The site on this target, a DUF7508 domain-containing protein from Nitrososphaerota, poses a problem of mixed chemistry. Tryptophan, methionine and isoleucine side chains lie among lysines, arginines and histidines, so a binder has to cover nonpolar surface while accommodating the charged and polar groups around it.

Target sequence: MNSTESGESWSQWLDFDKSNVSSIPECAGVFGMHASMKILFIGSTQNLRNSLLESLSTPCRDKAKRFRYMITESPDEVKAQILKEYIEKHDGKLPLCMERI

Starting design, a 79-residue minibinder: SEELARVKAELQRMIRAHLAEKDPAKRKAKLEAIRKKLEEAGKSPEGLAVIKELQLEFEDEILFNAPDLAEVMREYYDQ

Here is the predicted structure of the unmutated complex.
Amino acid sequence: MNSTESGESWSQWLDFDKSNVSSIPECAGVFGMHASMKILFIGSTQNLRNSLLESLSTPCRDKAKRFRYMITESPDEVKAQILKEYIEKHDGKLPLCMERI
Amino acid sequence: SEELARVKAELQRMIRAHLAEKDPAKRKAKLEAIRKKLEEAGKSPEGLAVIKELQLEFEDEILFNAPDLAEVMREYYDQ
Repeated sequence: MNSTESGESWSQWLDFDKSNVSSIPECAGVFGMHASMKILFIGSTQNLRNSLLESLSTPCRDKAKRFRYMITESPDEVKAQILKEYIEKHDGKLPLCMERI
Repeated sequence: SEELARVKAELQRMIRAHLAEKDPAKRKAKLEAIRKKLEEAGKSPEGLAVIKELQLEFEDEILFNAPDLAEVMREYYDQ
């Protein structure tokens, strides 16, 4: 899903480093992260910059190479829809960093 | 080089056809054709660079909508 029905859309994928993460707005939204062509994490947050900065030092998520984000005032609802579509297309599996121990 | 540009253009066409293919058997056959072409291209550093360009070009479509192609291309991401 590249955009929501309300017209919110994904950013381009960006290299996952402190420089790029530090430039992200402190807005509510959804973010996605991948390494080696495999989605690692899909998250919702009230502050994209802070959550992505935390992800730089979060086990599993710190292995991401690329990230993208979508600004939305409804991050939990948007994440739920994105994750549902992901799971449907990925054999019922969650992204790797969202799997339980 | 001209050869690398032709390889890239051919792979672009194959990837677009795979992404658009809804029939499971035809989609699988297209995937195997891509796999073989990637294996050949990946034998050289120049070909690996082309594969990396293609991964970036199709990043959105592959990661979210084509887990089958993602699995195939993953072999060349950091190798």

All structures and outcomes here are computed predictions, and none has been confirmed by experiment. The binder meets the target through helix 3, helix 4 and the loop that follows. Replacements are always in the binder, and each trial is compared with the baseline, the best design so far.

## Trial 1: position 55

Q55->A shortens a helix 3 glutamine that rests against target M37. Predicted binding is essentially unchanged, and the starting design remains the baseline. Alanine still reaches that methionine, which suggests that the glutamine's amide adds little.

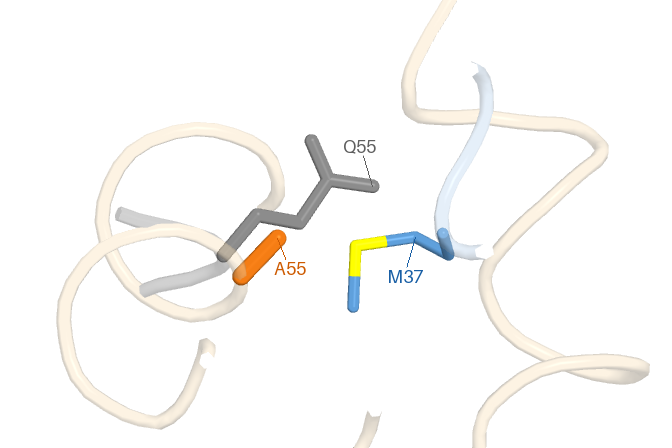
Q55->A beside target M37, with the old side chain gray, the new one orange and target residues blue. Throughout, dashed lines are the polar contacts of just the one model drawn; the discussion ignores those that don't recur across predictions.

## Trial 2: positions 64, 65, 67 and 78

F64->W and N65->W alter helix 3, where F64 touches target Y86 and N65 hydrogen-bonds to target K89. P67->K replaces a helix 4 contact with target H90, and D78->L a loop residue hydrogen-bonded to target S36. The set is expected to hurt binding and is dropped. The variant cannot be placed reliably on the target, so added bulk and lost polar groups are only possible causes.

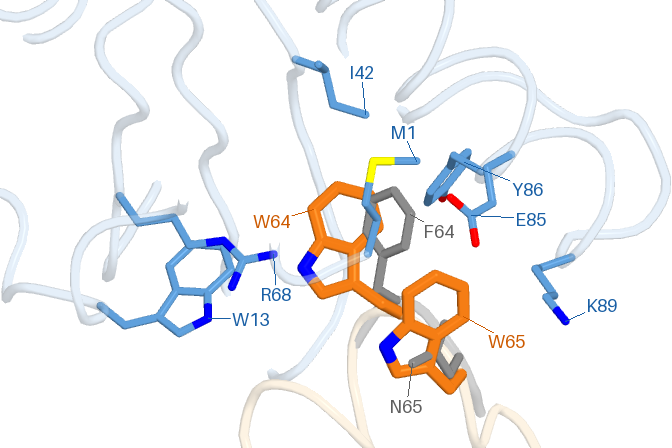
F64->W and N65->W among target residues including W13, R68, Y86 and K89.

## Trial 3: position 4

L4->M changes a helix 1 leucine with no lasting target contact. The predicted effect is neutral, so the baseline stands. Methionine makes no regular contact either, as fits a conservative swap outside the interface.

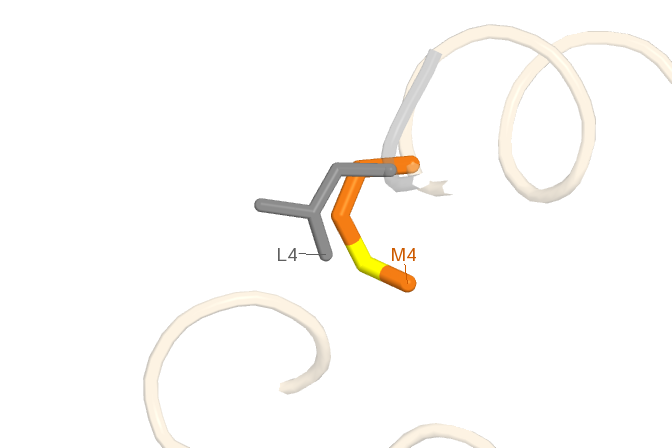
L4->M, with no target residue close enough to be drawn.

## Trial 4: position 59

E59->R reverses a charge in helix 3. The glutamate lies against target W13 and H34, hydrogen-bonds to that histidine and forms a salt bridge with target R66. The replacement is predicted to boost binding greatly and enters the baseline.

Arginine keeps the contact with target W13 but puts a positive charge near target R66. Elsewhere, binder K22 nears the like-charged target K89, binder N65 loses its hydrogen bond, and binder Y77 loosens from target S36 and M37. Arginine can stack favorably on tryptophan, but these contacts do not explain so large a gain.

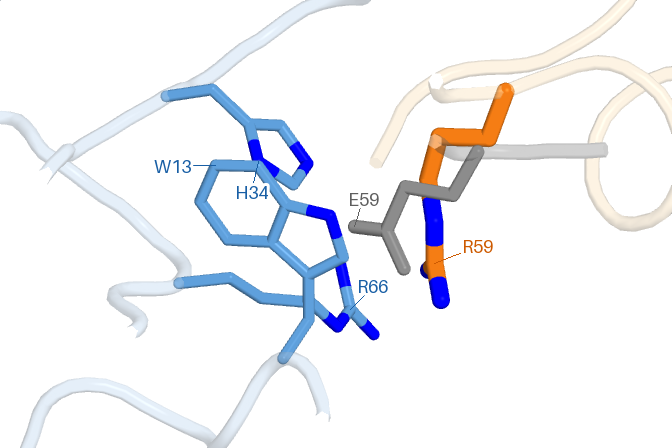
E59->R with target W13, H34 and R66.

## Trial 5: positions 65 and 67

N65->W and P67->Q flank the turn between helices 3 and 4, where the old residues touch target K89 and H90, respectively. Together they are expected to hurt binding badly, and neither is kept. No dependable binding geometry emerges. Tryptophan may crowd the turn, or proline may be needed to shape the start of helix 4.

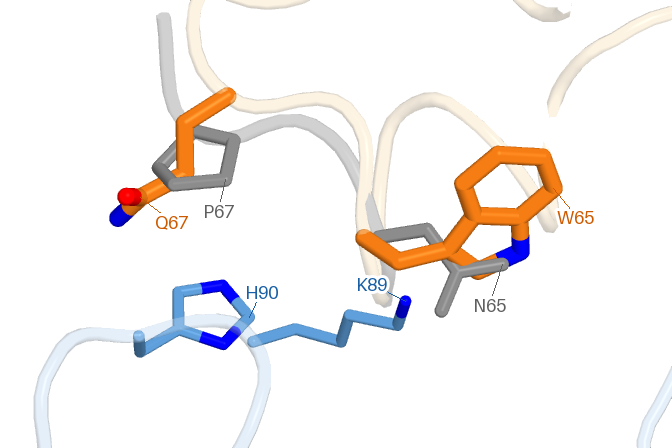
P67->Q and N65->W near target K89 and H90.

## Trial 6: positions 60, 63, 70 and 74

The replacements are D60->G and L63->R in helix 3, and A70->I and R74->M in helix 4. D60 hydrogen-bonds to target W13 and pairs with target R68, while L63 nestles among target W13, H34, M37, K38 and I39. A70 grazes target M37, and R74 hydrogen-bonds to the backbone of target S36 and M37.

The combination is predicted to diminish binding sharply and is discarded. Its position on the target is uncertain. Plausibly it suffers from putting a charge in a largely nonpolar pocket while removing polar anchors, though no single cause is isolated.

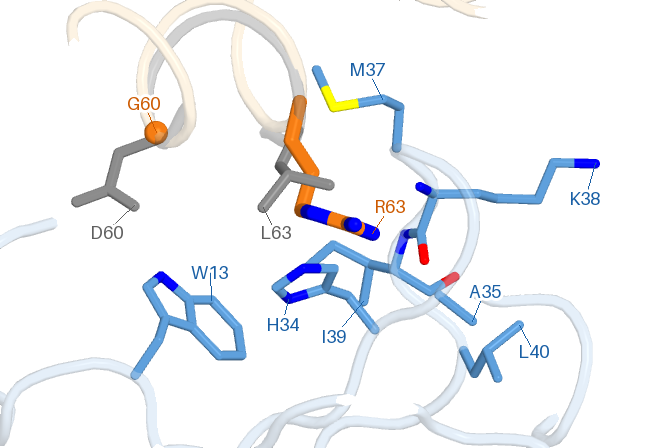
L63->R and D60->G, laid onto the earlier design's pose, with target residues including W13, H34, M37, K38 and I39.

## Trial 7: positions 4 and 66

L4->M returns alongside A66->Q, in the loop between helices 3 and 4. Neither old residue touches the target consistently. The pair is expected to help binding, and both are carried forward.

The new residues also stay off the target, but binder F64 now meets target W13, and binder K22 is no longer close to target K89. Since L4->M alone was neutral, an indirect effect of the glutamine on the loop is the likelier explanation.

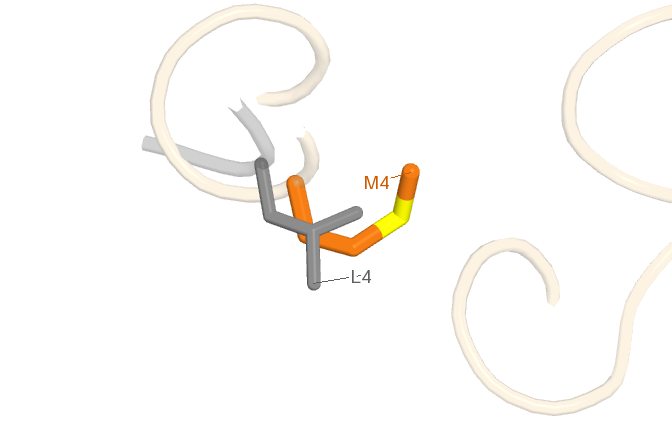
L4->M, with no target residue within drawing range.

## Trial 8: positions 57, 59, 68 and 75

E57->Q in helix 3 and D68->L and E75->Q in helix 4 remove acids that have no regular target partner. R59->E replaces the arginine lying against target W13 and near target R66. Binding is predicted to diminish greatly, and the baseline holds.

Glutamate recovers its hydrogen bond to target H34 and its salt bridge to target R66, and binder N65 again bonds to target K89. The loss is consistent with trial 4 despite these attractive contacts, although the other replacements may contribute.

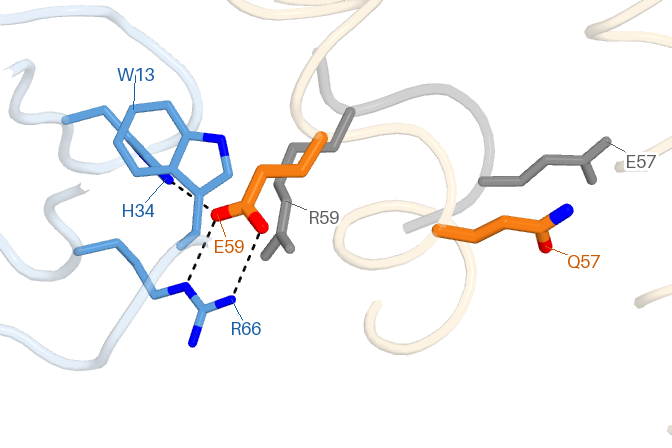
R59->E and E57->Q with target W13, H34 and R66.

## Trial 9: positions 63, 73, 74 and 77

L63->F enlarges the leucine in the pocket around target W13 and I39. M73->G and Y77->F change residues that brush target M37, and R74->M removes a hydrogen bond to the backbone of target S36. This set is expected to hurt severely and is not kept. The model finds no trustworthy arrangement for the complex. The ring at position 63 may fit poorly, glycine may weaken helix 4, or the lost hydrogen bond may matter.

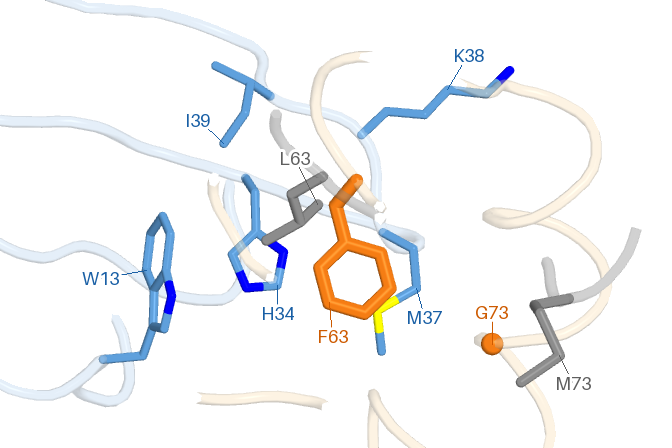
L63->F and M73->G with target W13, H34, M37, K38 and I39.

## Trial 10: positions 63 and 79

L63->S makes the pocket residue small and polar, and Q79->Y changes the binder's last residue, which has no stable target contact. The pair is predicted to diminish binding substantially, leaving the baseline in place. The binder's placement is again unresolved. Loss of the leucine's nonpolar bulk is the likelier cause, since serine can cover little of the pocket.

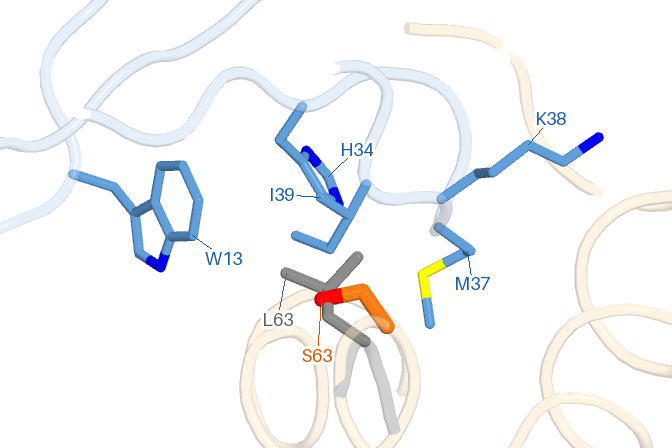
L63->S with target W13, H34, M37, K38 and I39.

## Trial 11: positions 64 and 74

F64->H replaces a ring that lies against target W13, I39 and R68. R74->P replaces the arginine that touches target S36 and M37 and bonds to the serine's backbone. The changes are expected to hurt binding and are set aside.

Histidine touches target I39 and hydrogen-bonds to target R68 but loses target W13, while proline makes no lasting contact. New contacts join binder E71 to target K38, by a salt bridge, and binder Y77 to target R66. These apparently fail to offset the losses, and proline may also distort helix 4.

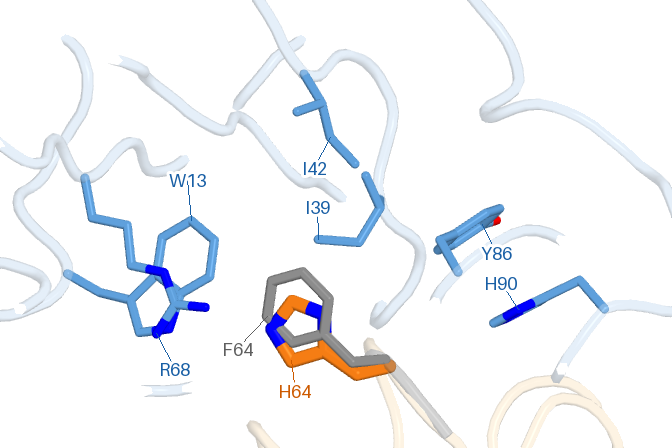
F64->H with target W13, I39, I42, R68, Y86 and H90.

## Trial 12: positions 18, 19, 55 and 62

H18->L and L19->M in helix 1 accompany Q55->A and I62->L in helix 3. Of the old residues, only I62 holds a steady contact, with target M37. The group is predicted to boost binding and becomes the baseline.

L62 keeps that contact, A55 skims the same methionine, and binder N65 leaves target K89. Leucine may fit the methionine better, and alanine and leucine both favor helices, but the gain cannot be assigned to any one replacement.

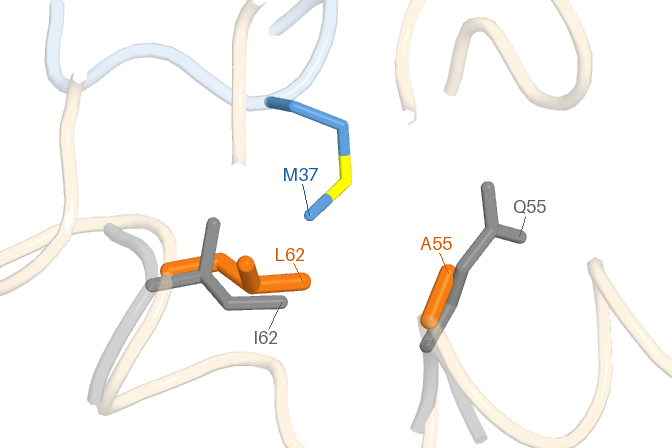
I62->L and Q55->A beside target M37.

## Trial 13: positions 18, 59, 62 and 66

R59->E and L62->I restore starting residues at positions touching target W13 and M37, respectively. L18->F and Q66->H change residues outside the interface. The variant is expected to hurt binding heavily and is dropped.

E59 again bonds to target H34 and R66, and I62 still meets target M37. Binder F64 shifts from target W13 and R68 toward target I82 and Y86, and binder L63 loses target K38. Glutamate 59 is the main suspect, given trials 4 and 8, though it is not tested alone here.

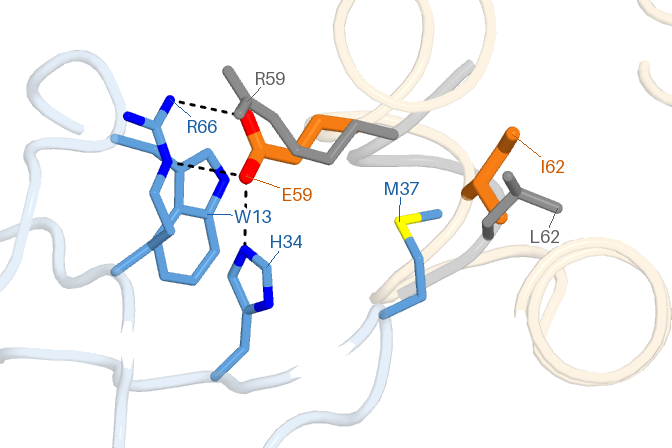
R59->E and L62->I with target W13, H34, M37 and R66.

## Trial 14: positions 62 and 64

L62->V shortens the side chain against target M37, and F64->L removes the ring against target W13, I39 and R68. They are predicted to diminish binding steeply, so neither is retained.

Valine still reaches target M37, but L64 makes only glancing contacts. Binder R59 moves from target W13 to M37, and binder D60 loses its bonds to target W13 and R68, although binder N65 regains its bond to target K89. The smaller side chains probably let helix 3 settle differently.

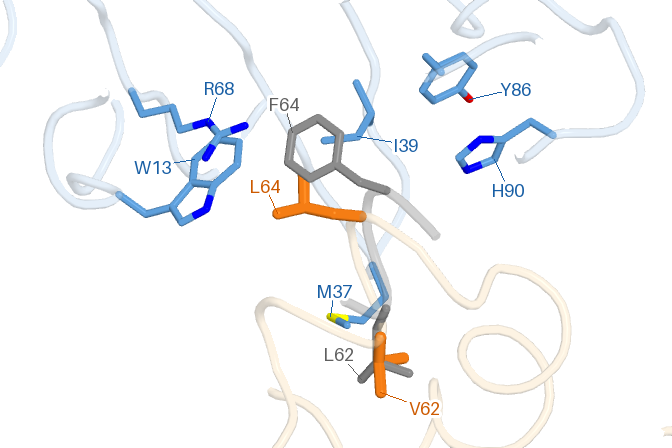
F64->L and L62->V with target W13, M37, I39, R68, Y86 and H90.

## Trial 15: position 66

Q66->A reverts the loop glutamine, which has no persistent target contact. This is expected to hurt binding, and glutamine stays. Alanine is likewise off the target, and the only new contact, between binder M73 and target M37, does not explain the loss. This lone replacement supports an indirect role for Q66 in trial 7.

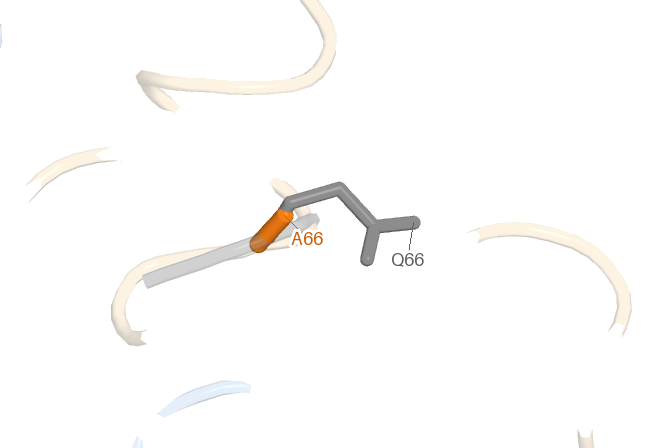
Q66->A, with no target residue near enough to show.

## Trial 16: positions 62 and 63

L62->V and L63->V shorten neighboring leucines, the first against target M37 and the second in the pocket. The predicted effect is to diminish binding greatly, and the baseline is unchanged.

V63 touches the same target residues as leucine, but V62 only grazes target M37. Binder R59 slips from target W13 toward target R66, and binder D60 loses its hydrogen bond and salt bridge. Trial 14 shares both L62->V and these lost bonds, hinting that short, branched valine disturbs the seating of helix 3.

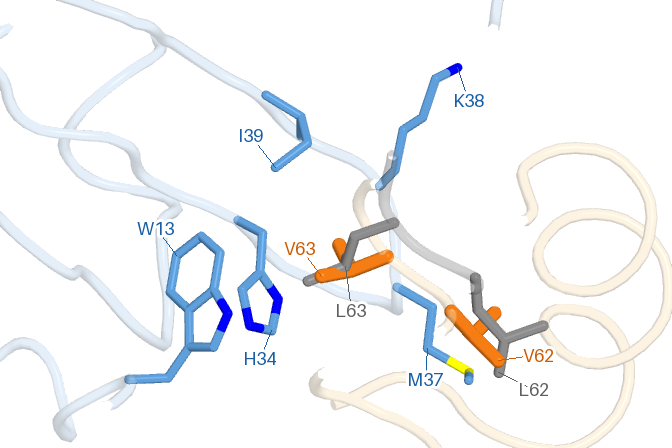
L63->V and L62->V with target W13, H34, M37, K38 and I39.

## Trial 17: positions 8, 12, 63 and 67

K8->Y and Q12->A change helix 1 residues with no regular target contact. L63->F replaces the pocket leucine, and P67->E the proline against target H90. The set is expected to hurt binding a great deal and is discarded. No reliable complex is obtained, so the cause is open, but every earlier variant that changed L63 or P67 also lost ground.

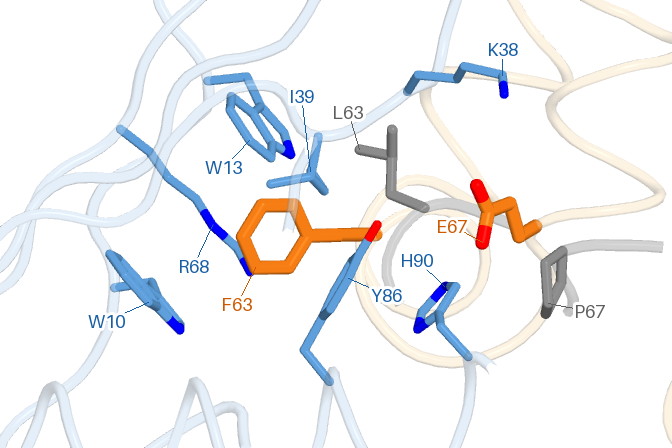
L63->F and P67->E among target residues including W13, K38, I39 and H90.

## The resulting design

The best design is the baseline from trial 12. It carries L4->M, H18->L, L19->M, Q55->A, E59->R, I62->L and A66->Q, which together are predicted to boost binding greatly over the start, with a confidently modelled interface.

Final sequence: SEEMARVKAELQRMIRALMAEKDPAKRKAKLEAIRKKLEEAGKSPEGLAVIKELALEFRDELLFNQPDLAEVMREYYDQ

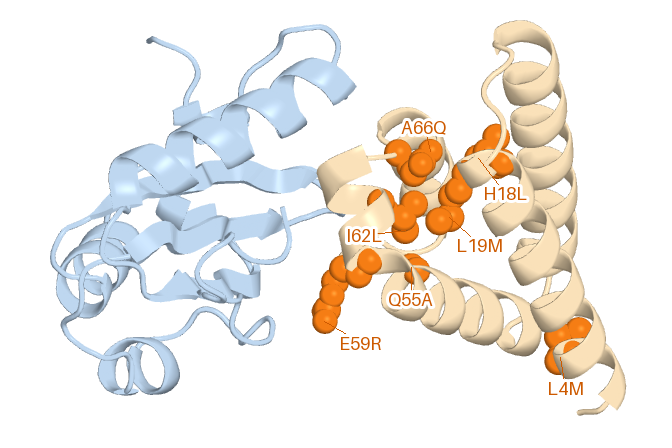
The whole final complex, with the target pale blue, the binder pale orange and side chains that differ from the start as orange spheres.

## What the target wants

The predictions favor a nonpolar core on binder helix 3: leucine 62 against target M37, leucine 63 among target W13, H34, M37, K38 and I39, and phenylalanine 64 against target W13, I39 and R68. Beside it they favor arginine 59 against target W13, the clearest single gain, and retain aspartate 60 bonded to target W13 and R68. Further along the binder, glutamine 66 is preferred to alanine despite making no steady contact. Proline 67 meets target H90, arginine 74 and aspartate 78 hydrogen-bond to target S36, and tyrosine 77 covers target M37.

The predictions disfavor glutamate at binder position 59, even though it forms a salt bridge. They also disfavor variants with smaller, aromatic or charged residues at 63, valine at 62, or replacements of D60, F64, P67 or R74. Those changes were only tried in combination, so their individual costs remain inferences.